# Variants of a nanobody against Legionella LPC_3309

The target was the UPF0102 protein LPC_3309 from Legionella pneumophila.

Target sequence: MTQEKGKFAEQLALNYLKENGLALVMQNYHCRLGEIDLIMREGSYLVFIEVRSRSNMNFGGGLASITYEKKQKIIKATSHYMIKYRIQDKFPIRFDVISIDGKSNKITWLKNAFDAGC

Starting nanobody (VHH), numbered sequentially along the chain: QVQLQESGGGLVQPGGSLRLSCAASGFTFLNYSMYWVRQAPEKGLEWVSTISSDGSSKYYKDSVKGRFTVSRDNAKNTLYLQMNSLKPEDAAQYYCARIRLGEKGSLYRGQGTQVTVSS

In silico complex, binder last:
């Protein structure tokens, strides 16, 4: 994925979710345990979002599951975020995936794509 | 019904300028970020520019920065792309676009307007 395609995919995901009524909390949270692409609010929920962009030639089919290892990194980064900002147990949380097809720009929003198993 | 109509394309020499327009109807234009995308023959859609709903944020593909300017007039429901210092690699069908909402989103776009750059 080129740097330009990554920028477009993240902008498209953010704007899609905003236009669907979510409010942005933070983009590109990084810690040593992992990273989170978007942190947003939908109602009372704090939503942790992984953005996946596929060029059709570089990855498998558009709905392929996130690996266990990637899920664990996201979950760990989420825990780190909540401790850092002192919000443990303050909000119900949800993990969503936005998948964007690099050729058609079709956007698939998978709500509750996985659970925190920690 | 969402409708987007692009205009202002044409034939120019390298270094020339064109101003593209996009007339929008069938939705509340001021509520949506808008996009310019382009497609050359046998290529996929390529993102060119994004402008936020209120016009306060503008983003450009690296190869067009400094040459292209996106703008919008929310009172007229119109999106613009000023293209200066045109290069042969800018030749393409240009589309304005808006995100189609829902769980399976995509882009609404018009029929496009052709930009041709040749000596």
């Amino acid at each position: 994925m080129t740097q330009e395609k990554g920028k477009f995919a993240e902008q498209l995901a953010l704007n899609y979710l905003k236009e669907n009524g979510l409010a942005l909390v933070m983009q590109n949270y990084h810690c040593r345990l992992g990273e989170i692409d978007l942190i947003m609010r939908e109602g009372s929920y704090l939503v942790f979002i992984e953005v996946r962009s596929r060029s059709n030639m570089n990855f498998g089919g558009g709905l392929a599951s996130i690996t266990y290892e990637k899920k664990q990194k996201i979950i760990k980064a989420t825990s780190h975020y909540m401790i850092k900002y002192r919000i443990q147990d303050k909000f119900p949380i949800r993990f969503d995936v936005i998948s964007i097809d690099g050729k058609s720009n079709k956007i698939t929003w998978l709500k509750n794509a996985f659970d925190a198993g920690c | 019904q969402v409708q987007l109509q692009e205009s202002g394309g044409g034939l120019v020499q390298p270094g020339g300028s064109l101003r593209l327009s996009c007339a929008a109807s069938g939705f509340t234009f001021l509520n949506y970020s808008m996009y310019w995308v382009r497609q050359a023959p046998e290529k996929g859609l390529e993102w060119v520019s994004t402008i936020s709903s209120d016009g306060s944020s503008k983003y450009y593909k690296d190869s067009v920065k400094g040459r292209f300017t996106v703008s919008r007039d929310n009172a007229k429901n119109t999106l613009y792309l000023q293209m200066n210092s045109l290069k042969p690699e800018d030749a393409a069908q240009y589309y304005c676009a808006r995100i189609r909402l829902g769980e399976k989103g995509s882009l609404y776009r018009g029929q496009g307007t052709q930009v041709t750059v040749s000596s």

All structures and changes in binding were predicted by a computational model, and none was measured.

## Gly102Met

The Gly102Met variant was predicted to bind far less avidly than the starting design, which served as the first reference. Gly102, in the binder's CDR3, had made a backbone hydrogen bond to target Tyr16. With methionine there, the nanobody could not be placed reliably on the target. Glycine fits tight spaces and allows backbone angles that other residues resist, so a long side chain may have crowded the site or bent the loop. The swap was dropped.

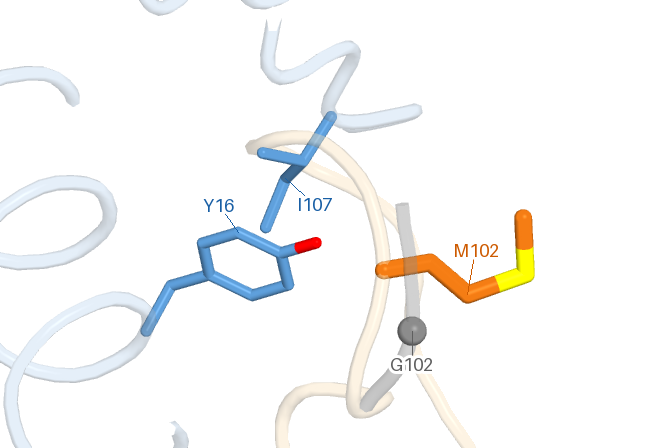
Gly102Met laid onto the reference pose near target Tyr16 and Ile107, with the old side chain in gray, the new one in orange and target residues in blue. These views use one predicted model apiece and draw its polar contacts as dashes; the text follows the consensus of the predictions, so the two can differ.

## Ile99Tyr + Gly102Thr

Ile99Tyr + Gly102Thr amounted to a large predicted setback. In the reference, CDR3 residue Ile99 rested against the target's helical residues Leu12, Asn15 and Tyr16, while the Gly102 backbone bonded to that same tyrosine. The variant gave no trustworthy complex. Tyrosine may have been too bulky at 99, or branched threonine too restrictive at 102, but the two effects could not be separated. Neither swap was kept.

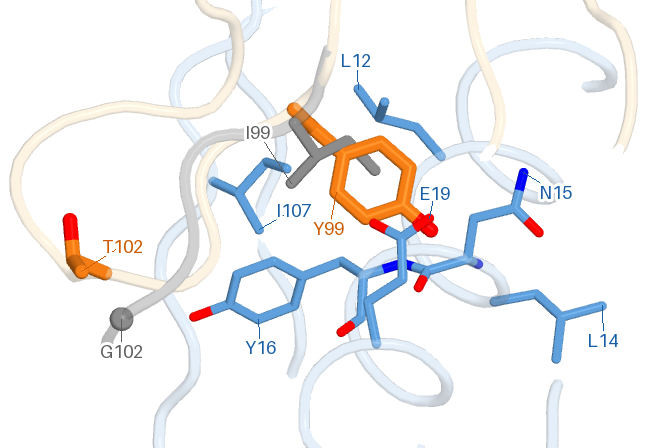
Ile99Tyr + Gly102Thr overlaid on the reference pose, with target Leu12, Asn15, Tyr16, Glu19 and Ile107.

## Glu103Pro

Against the reference, Glu103Pro was predicted to make the nanobody a better binder. Glu103 in CDR3 had only grazed target Tyr16, Ile107, Thr108 and Trp109, whereas Pro103 formed a backbone-to-backbone hydrogen bond with Trp109. Proline has no amide hydrogen to donate, but its ring limits backbone motion and may have held its carbonyl in position to accept the bond. In the binder's framework, Lys61 gained contact with target Glu4, and Asp62 lost its salt bridge to target Lys7. This variant became the reference.

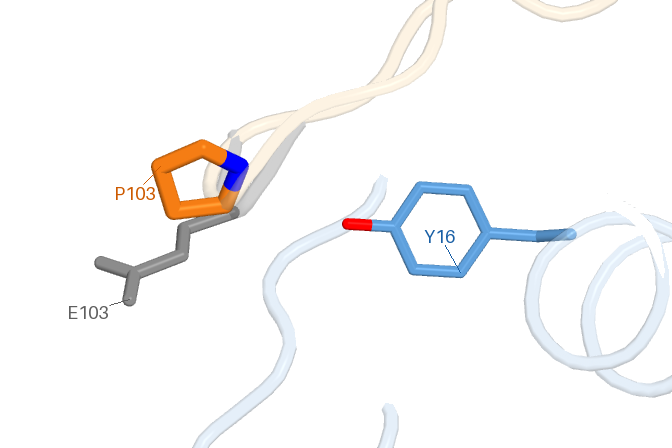
Glu103Pro beside target Tyr16.

## Tyr32Gln + Tyr35Arg

With Tyr32Gln + Tyr35Arg, modelled binding worsened sharply. Both CDR1 tyrosines had touched the target: Tyr32 lay against Glu19, and Tyr35 covered Phe8 and Leu12 while hydrogen bonding to Asn15. No dependable binding arrangement emerged once both rings were gone. Putting a charged arginine against a nonpolar patch was a plausible cost, although the glutamine could also have contributed. The reference was unchanged.

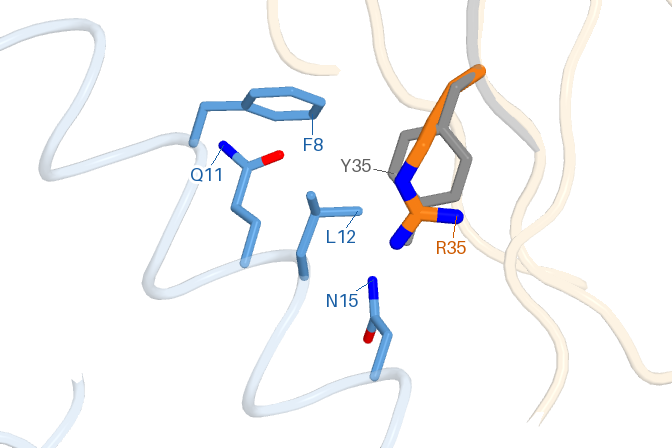
Tyr35Arg superimposed on the reference pose among target Phe8, Gln11, Leu12 and Asn15.

## Asn31Thr + Tyr59Leu

The Asn31Thr + Tyr59Leu variant was expected to bind about as well as the reference. CDR1 position 31 only brushed target Glu19 with either side chain. In CDR2, Leu59 leaned on target Gln11 as the tyrosine had, suggesting that this contact did not require an aromatic ring. Binder Trp47 picked up contact with target Gln11, and binder Leu101 with target Tyr16, while binder Lys61 lost its contact with target Glu4. The pair was not carried forward.

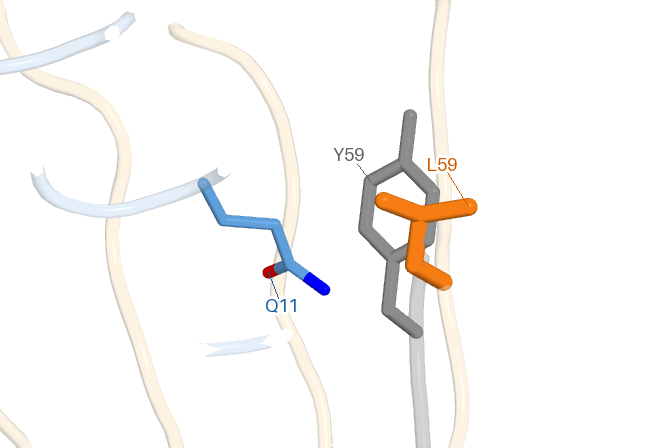
Tyr59Leu next to target Gln11.

## Leu30Ser + Asn31Lys

Leu30Ser + Asn31Lys came out as a computed improvement. The contacts did not explain it: in CDR1, position 30 had no stable partner on the target before or after, and position 31 stayed at the fringe of target Glu19. Lysine might have added a longer-range attraction to that glutamate, or serine might have suited the loop better than a hydrophobic leucine. Neither swap was tested alone, and both entered the new reference.

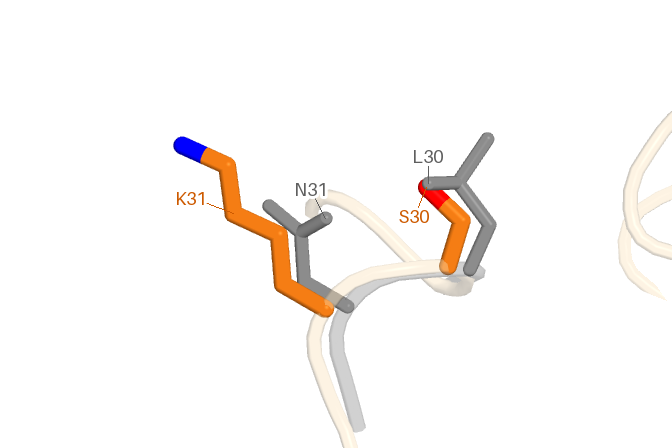
Leu30Ser + Asn31Lys, with no target residue close enough to be drawn.

## Tyr32Phe

Tyr32Phe was predicted to leave the nanobody a poorer binder than the reference. The CDR1 ring still lay against target Glu19, but neighbouring binder residue Ser33 no longer packed against target Asn15. Since the swap removed only a hydroxyl, that group may have suited the polar surroundings of the glutamate or helped to seat the loop. Tyr32 was retained.

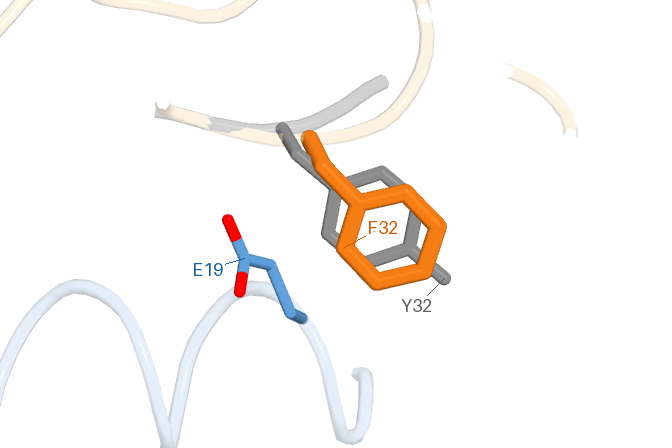
Tyr32Phe alongside target Glu19.

## Lys31Arg + Lys104Glu

After Lys31Arg + Lys104Glu, predicted binding improved. Arg31 kept the positive charge in CDR1 and the same glancing contact with target Glu19. In CDR3, Lys104 had skimmed target Ile107, and Glu104 skimmed both Ile107 and Thr108. Such light contacts did not account for the gain. Reversing the charge near target Lys106 was one possible reason, but the credit could not be assigned to either swap. The variant became the reference, with Ser30 and Pro103 still in place.

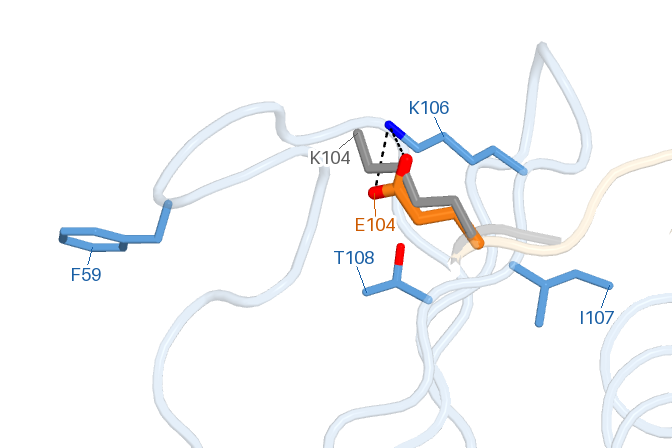
Lys104Glu with target Phe59, Lys106, Ile107 and Thr108.

## Arg100Met

The Arg100Met variant was modelled as binding about as avidly as the reference. Arg100 in CDR3 had made only marginal contact with target Tyr16, and Met100 had no persistent contact at all. Next door, binder Ile99 gained packing against target Ile107. The charge at 100 therefore seemed to contribute little to this interface. The reference kept its arginine.

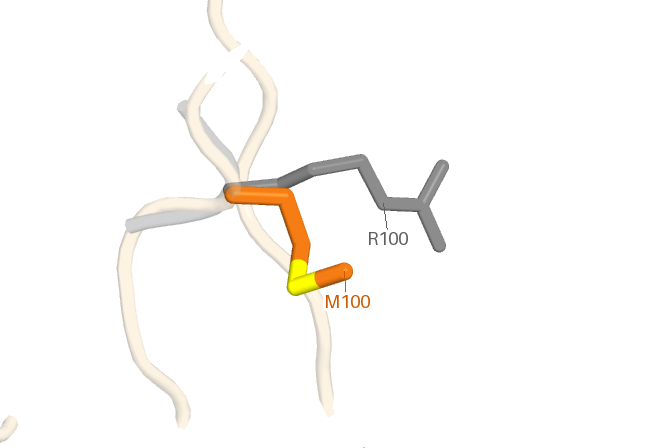
Arg100Met, with no target residue near enough to appear.

## Leu101Met

Leu101Met was a major setback in the prediction. Leu101 in CDR3 had nestled against target Tyr16 and Glu19, and the methionine variant could not be docked with confidence. Both side chains are hydrophobic and similar in volume, but leucine is branched and compact where methionine is longer and more flexible. The result suggested that shape mattered here beyond hydrophobicity alone. The swap was discarded.

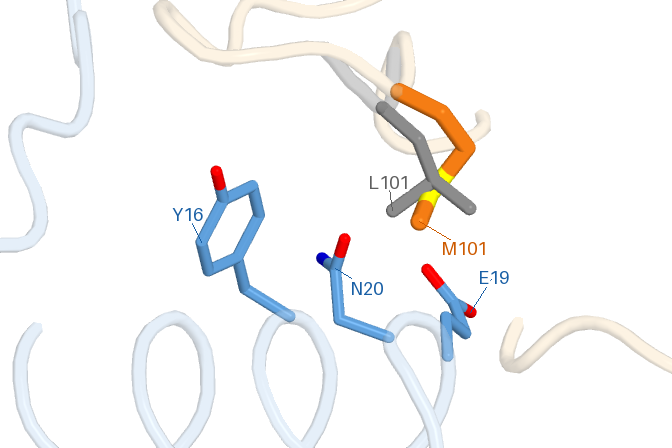
Leu101Met near target Tyr16, Glu19 and Asn20.

## Tyr32His + Gly105Lys

Relative to the reference, Tyr32His + Gly105Lys was predicted to give a much poorer binder. Tyr32 in CDR1 had contacted target Glu19, and Gly105 in CDR3 had shared a main-chain hydrogen bond with Ile107 on a target strand. The variant's position on the target was left uncertain. A lysine side chain could have obstructed the close approach of the two backbones, and histidine could have been an inadequate substitute for the larger tyrosine. Their shares were unresolved, and neither was adopted.

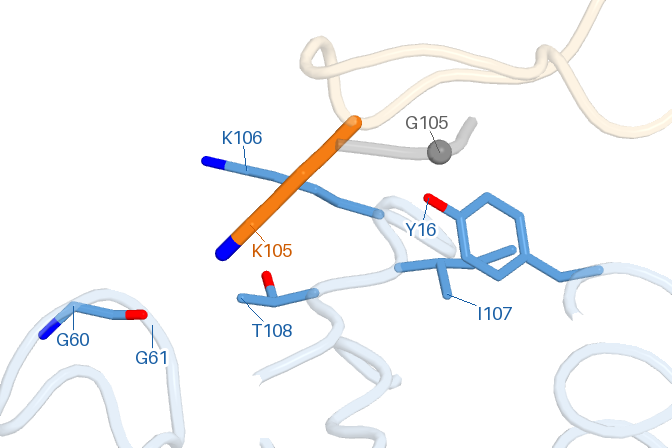
Gly105Lys laid onto the reference pose, with target Tyr16, Gly60, Gly61, Lys106, Ile107 and Thr108.

## Thr50Asn

With Thr50Asn, computed binding weakened. Thr50 in CDR2 had hydrogen bonded to target Gln11, and Asn50 did so too, so the contacts offered no explanation. The small, branched threonine may simply have fitted better than an amide that reaches farther from the backbone. Thr50 stayed in the reference.

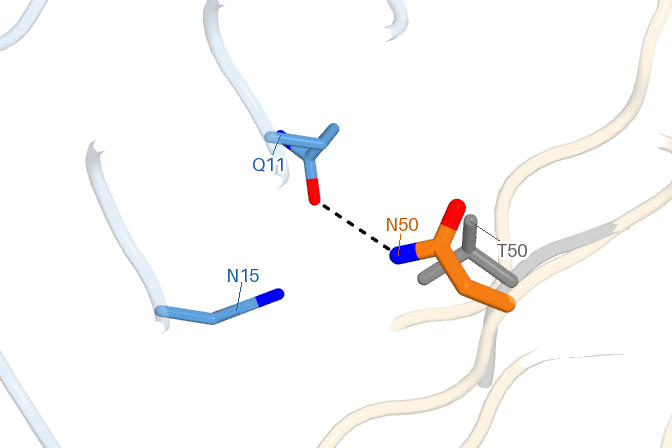
Thr50Asn with target Gln11 and Asn15.

## Leu101Phe

The Leu101Phe variant was expected to bind much less avidly than the reference. Where the CDR3 leucine had fitted against target Tyr16 and Glu19, phenylalanine yielded no convincing complex. An aromatic ring can in principle stack on a tyrosine, but it needs room and a suitable angle. Together with the methionine result, this pointed to a site matched to leucine's compact branching. Leu101 was kept.

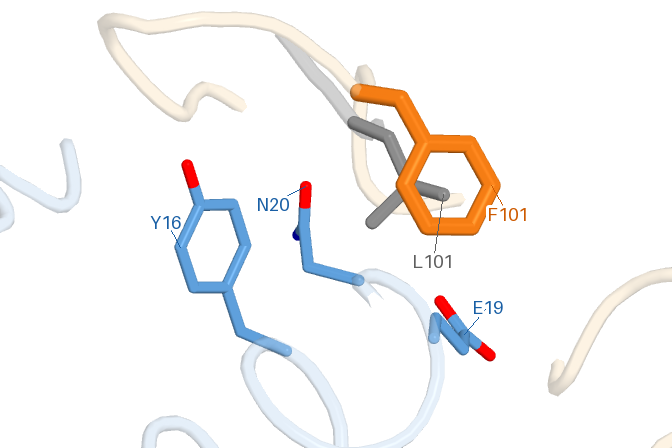
Leu101Phe beside target Tyr16, Glu19 and Asn20.

## Tyr32Asp + Ile99Asn

Tyr32Asp + Ile99Asn registered as a severe predicted setback. Binder Tyr32 had lain against target Glu19, and binder Ile99 against target Leu12, Asn15 and Tyr16. The variant had no well-supported pose from which to read new contacts. Aspartate in CDR1 would have put a negative charge near the glutamate, and asparagine in CDR3 would have put a polar amide on a largely hydrophobic patch. Either could have been costly, and both were dropped.

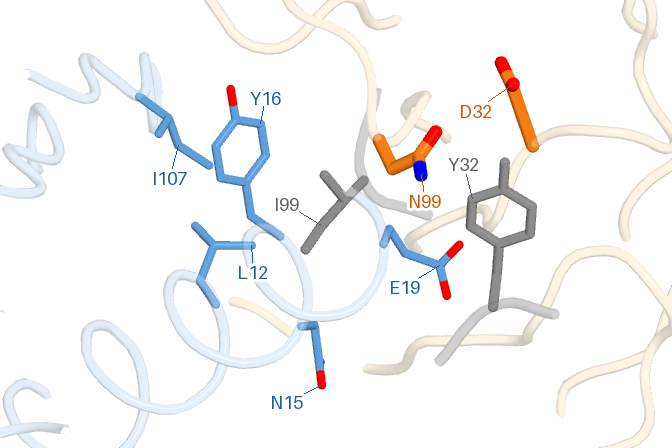
Tyr32Asp + Ile99Asn among target Leu12, Asn15, Tyr16, Glu19 and Ile107.

## Thr50His + Ile99Phe

Against the reference, Thr50His + Ile99Phe was predicted to leave a far weaker binder. In CDR2, His50 exchanged the threonine's hydrogen bond to target Gln11 for packing against Phe8, Gln11 and Leu12. In CDR3, Phe99 kept contact with target Tyr16 and reached Ile107, but left Leu12 and Asn15.

The nanobody also shifted on the target. Binder Ser33 and Tyr35 both lost their hydrogen bonds to target Asn15, and Tyr35 came away from target Phe8. One or both of the larger rings probably displaced CDR1, costing more than the new contacts returned. The reference stood.

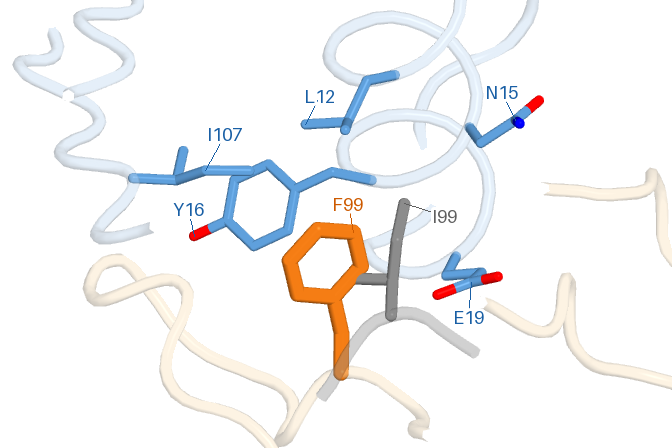
Ile99Phe with target Leu12, Asn15, Tyr16, Glu19 and Ile107.

## Tyr35Asp

Following Tyr35Asp, modelled binding fell steeply. Tyr35 in CDR1 had combined packing against target Phe8 and Leu12 with a hydrogen bond to target Asn15, and no reliable placement was found without it. Aspartate was probably too short to fill either role, and its charge would have been costly to bury. This single swap supported the importance of Tyr35, which the earlier paired swap to arginine had only suggested. It was not kept.

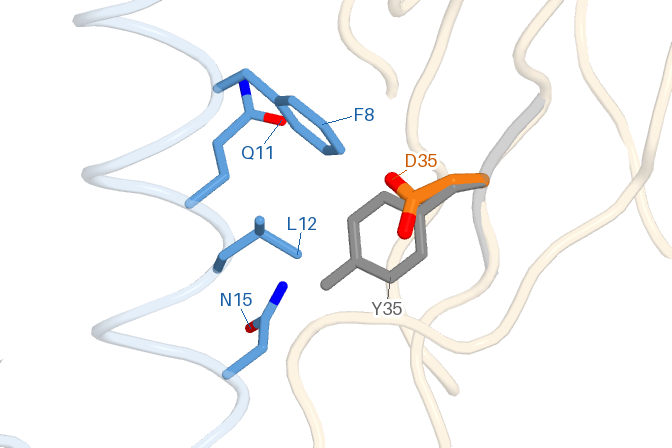
Tyr35Asp overlaid on the reference pose near target Phe8, Gln11, Leu12 and Asn15.

## Leu30Ser + Asn31Arg + Glu103Pro + Lys104Glu

The best design overall was the reference established by Lys31Arg + Lys104Glu, which differed from the start by Leu30Ser + Asn31Arg + Glu103Pro + Lys104Glu. It was predicted to bind far better than the starting nanobody, and its interface was modelled with moderate confidence.

Final sequence: QVQLQESGGGLVQPGGSLRLSCAASGFTFSRYSMYWVRQAPEKGLEWVSTISSDGSSKYYKDSVKGRFTVSRDNAKNTLYLQMNSLKPEDAAQYYCARIRLGPEGSLYRGQGTQVTVSS

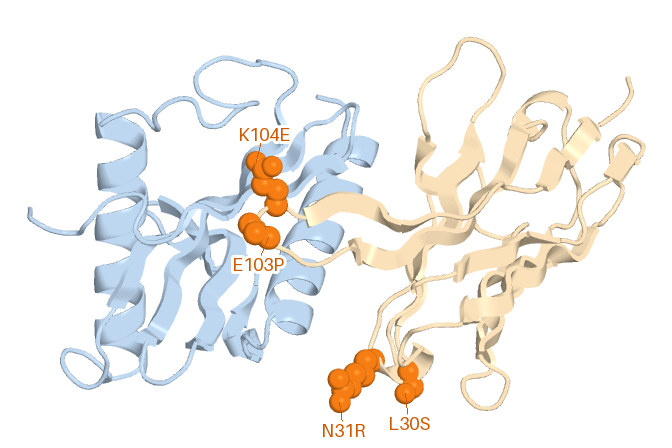
The whole final complex, with the target in pale blue, the binder in pale orange and the side chains that differ from the start as orange spheres.

## What the predictions favored

On the target's helical face, the predictions favored tyrosines in CDR1 and branched aliphatic residues in CDR3. Binder Tyr35 met target Phe8, Leu12 and Asn15, while binder Tyr32 met Glu19 and did better with its hydroxyl than without. Binder Ile99 and Leu101 covered the surface around target Tyr16, although Ile99 was only ever changed alongside another residue. The binder's small polar Ser33 and Thr50 supplied hydrogen bonds to target Asn15 and Gln11, respectively. Framework Trp47 and Asp62 extended the interface toward target Glu4, Lys7 and Phe8, but were never varied.

In the rest of CDR3, the favored design relied largely on backbone hydrogen bonds, with glycine at 102, proline at 103 and, on less direct evidence, glycine at 105. The predicted gains came from positions that had started with little or no target contact: Pro103 alone, and Ser30, a basic residue at 31 and Glu104 within paired swaps. Binder positions 59 and 100 appeared tolerant of the replacements tried.

The predictions disfavored charged residues at binder position 35, side chains added to those CDR3 glycines, larger rings at 50 and 99 together, and even modest departures from Tyr32, Thr50 or Leu101.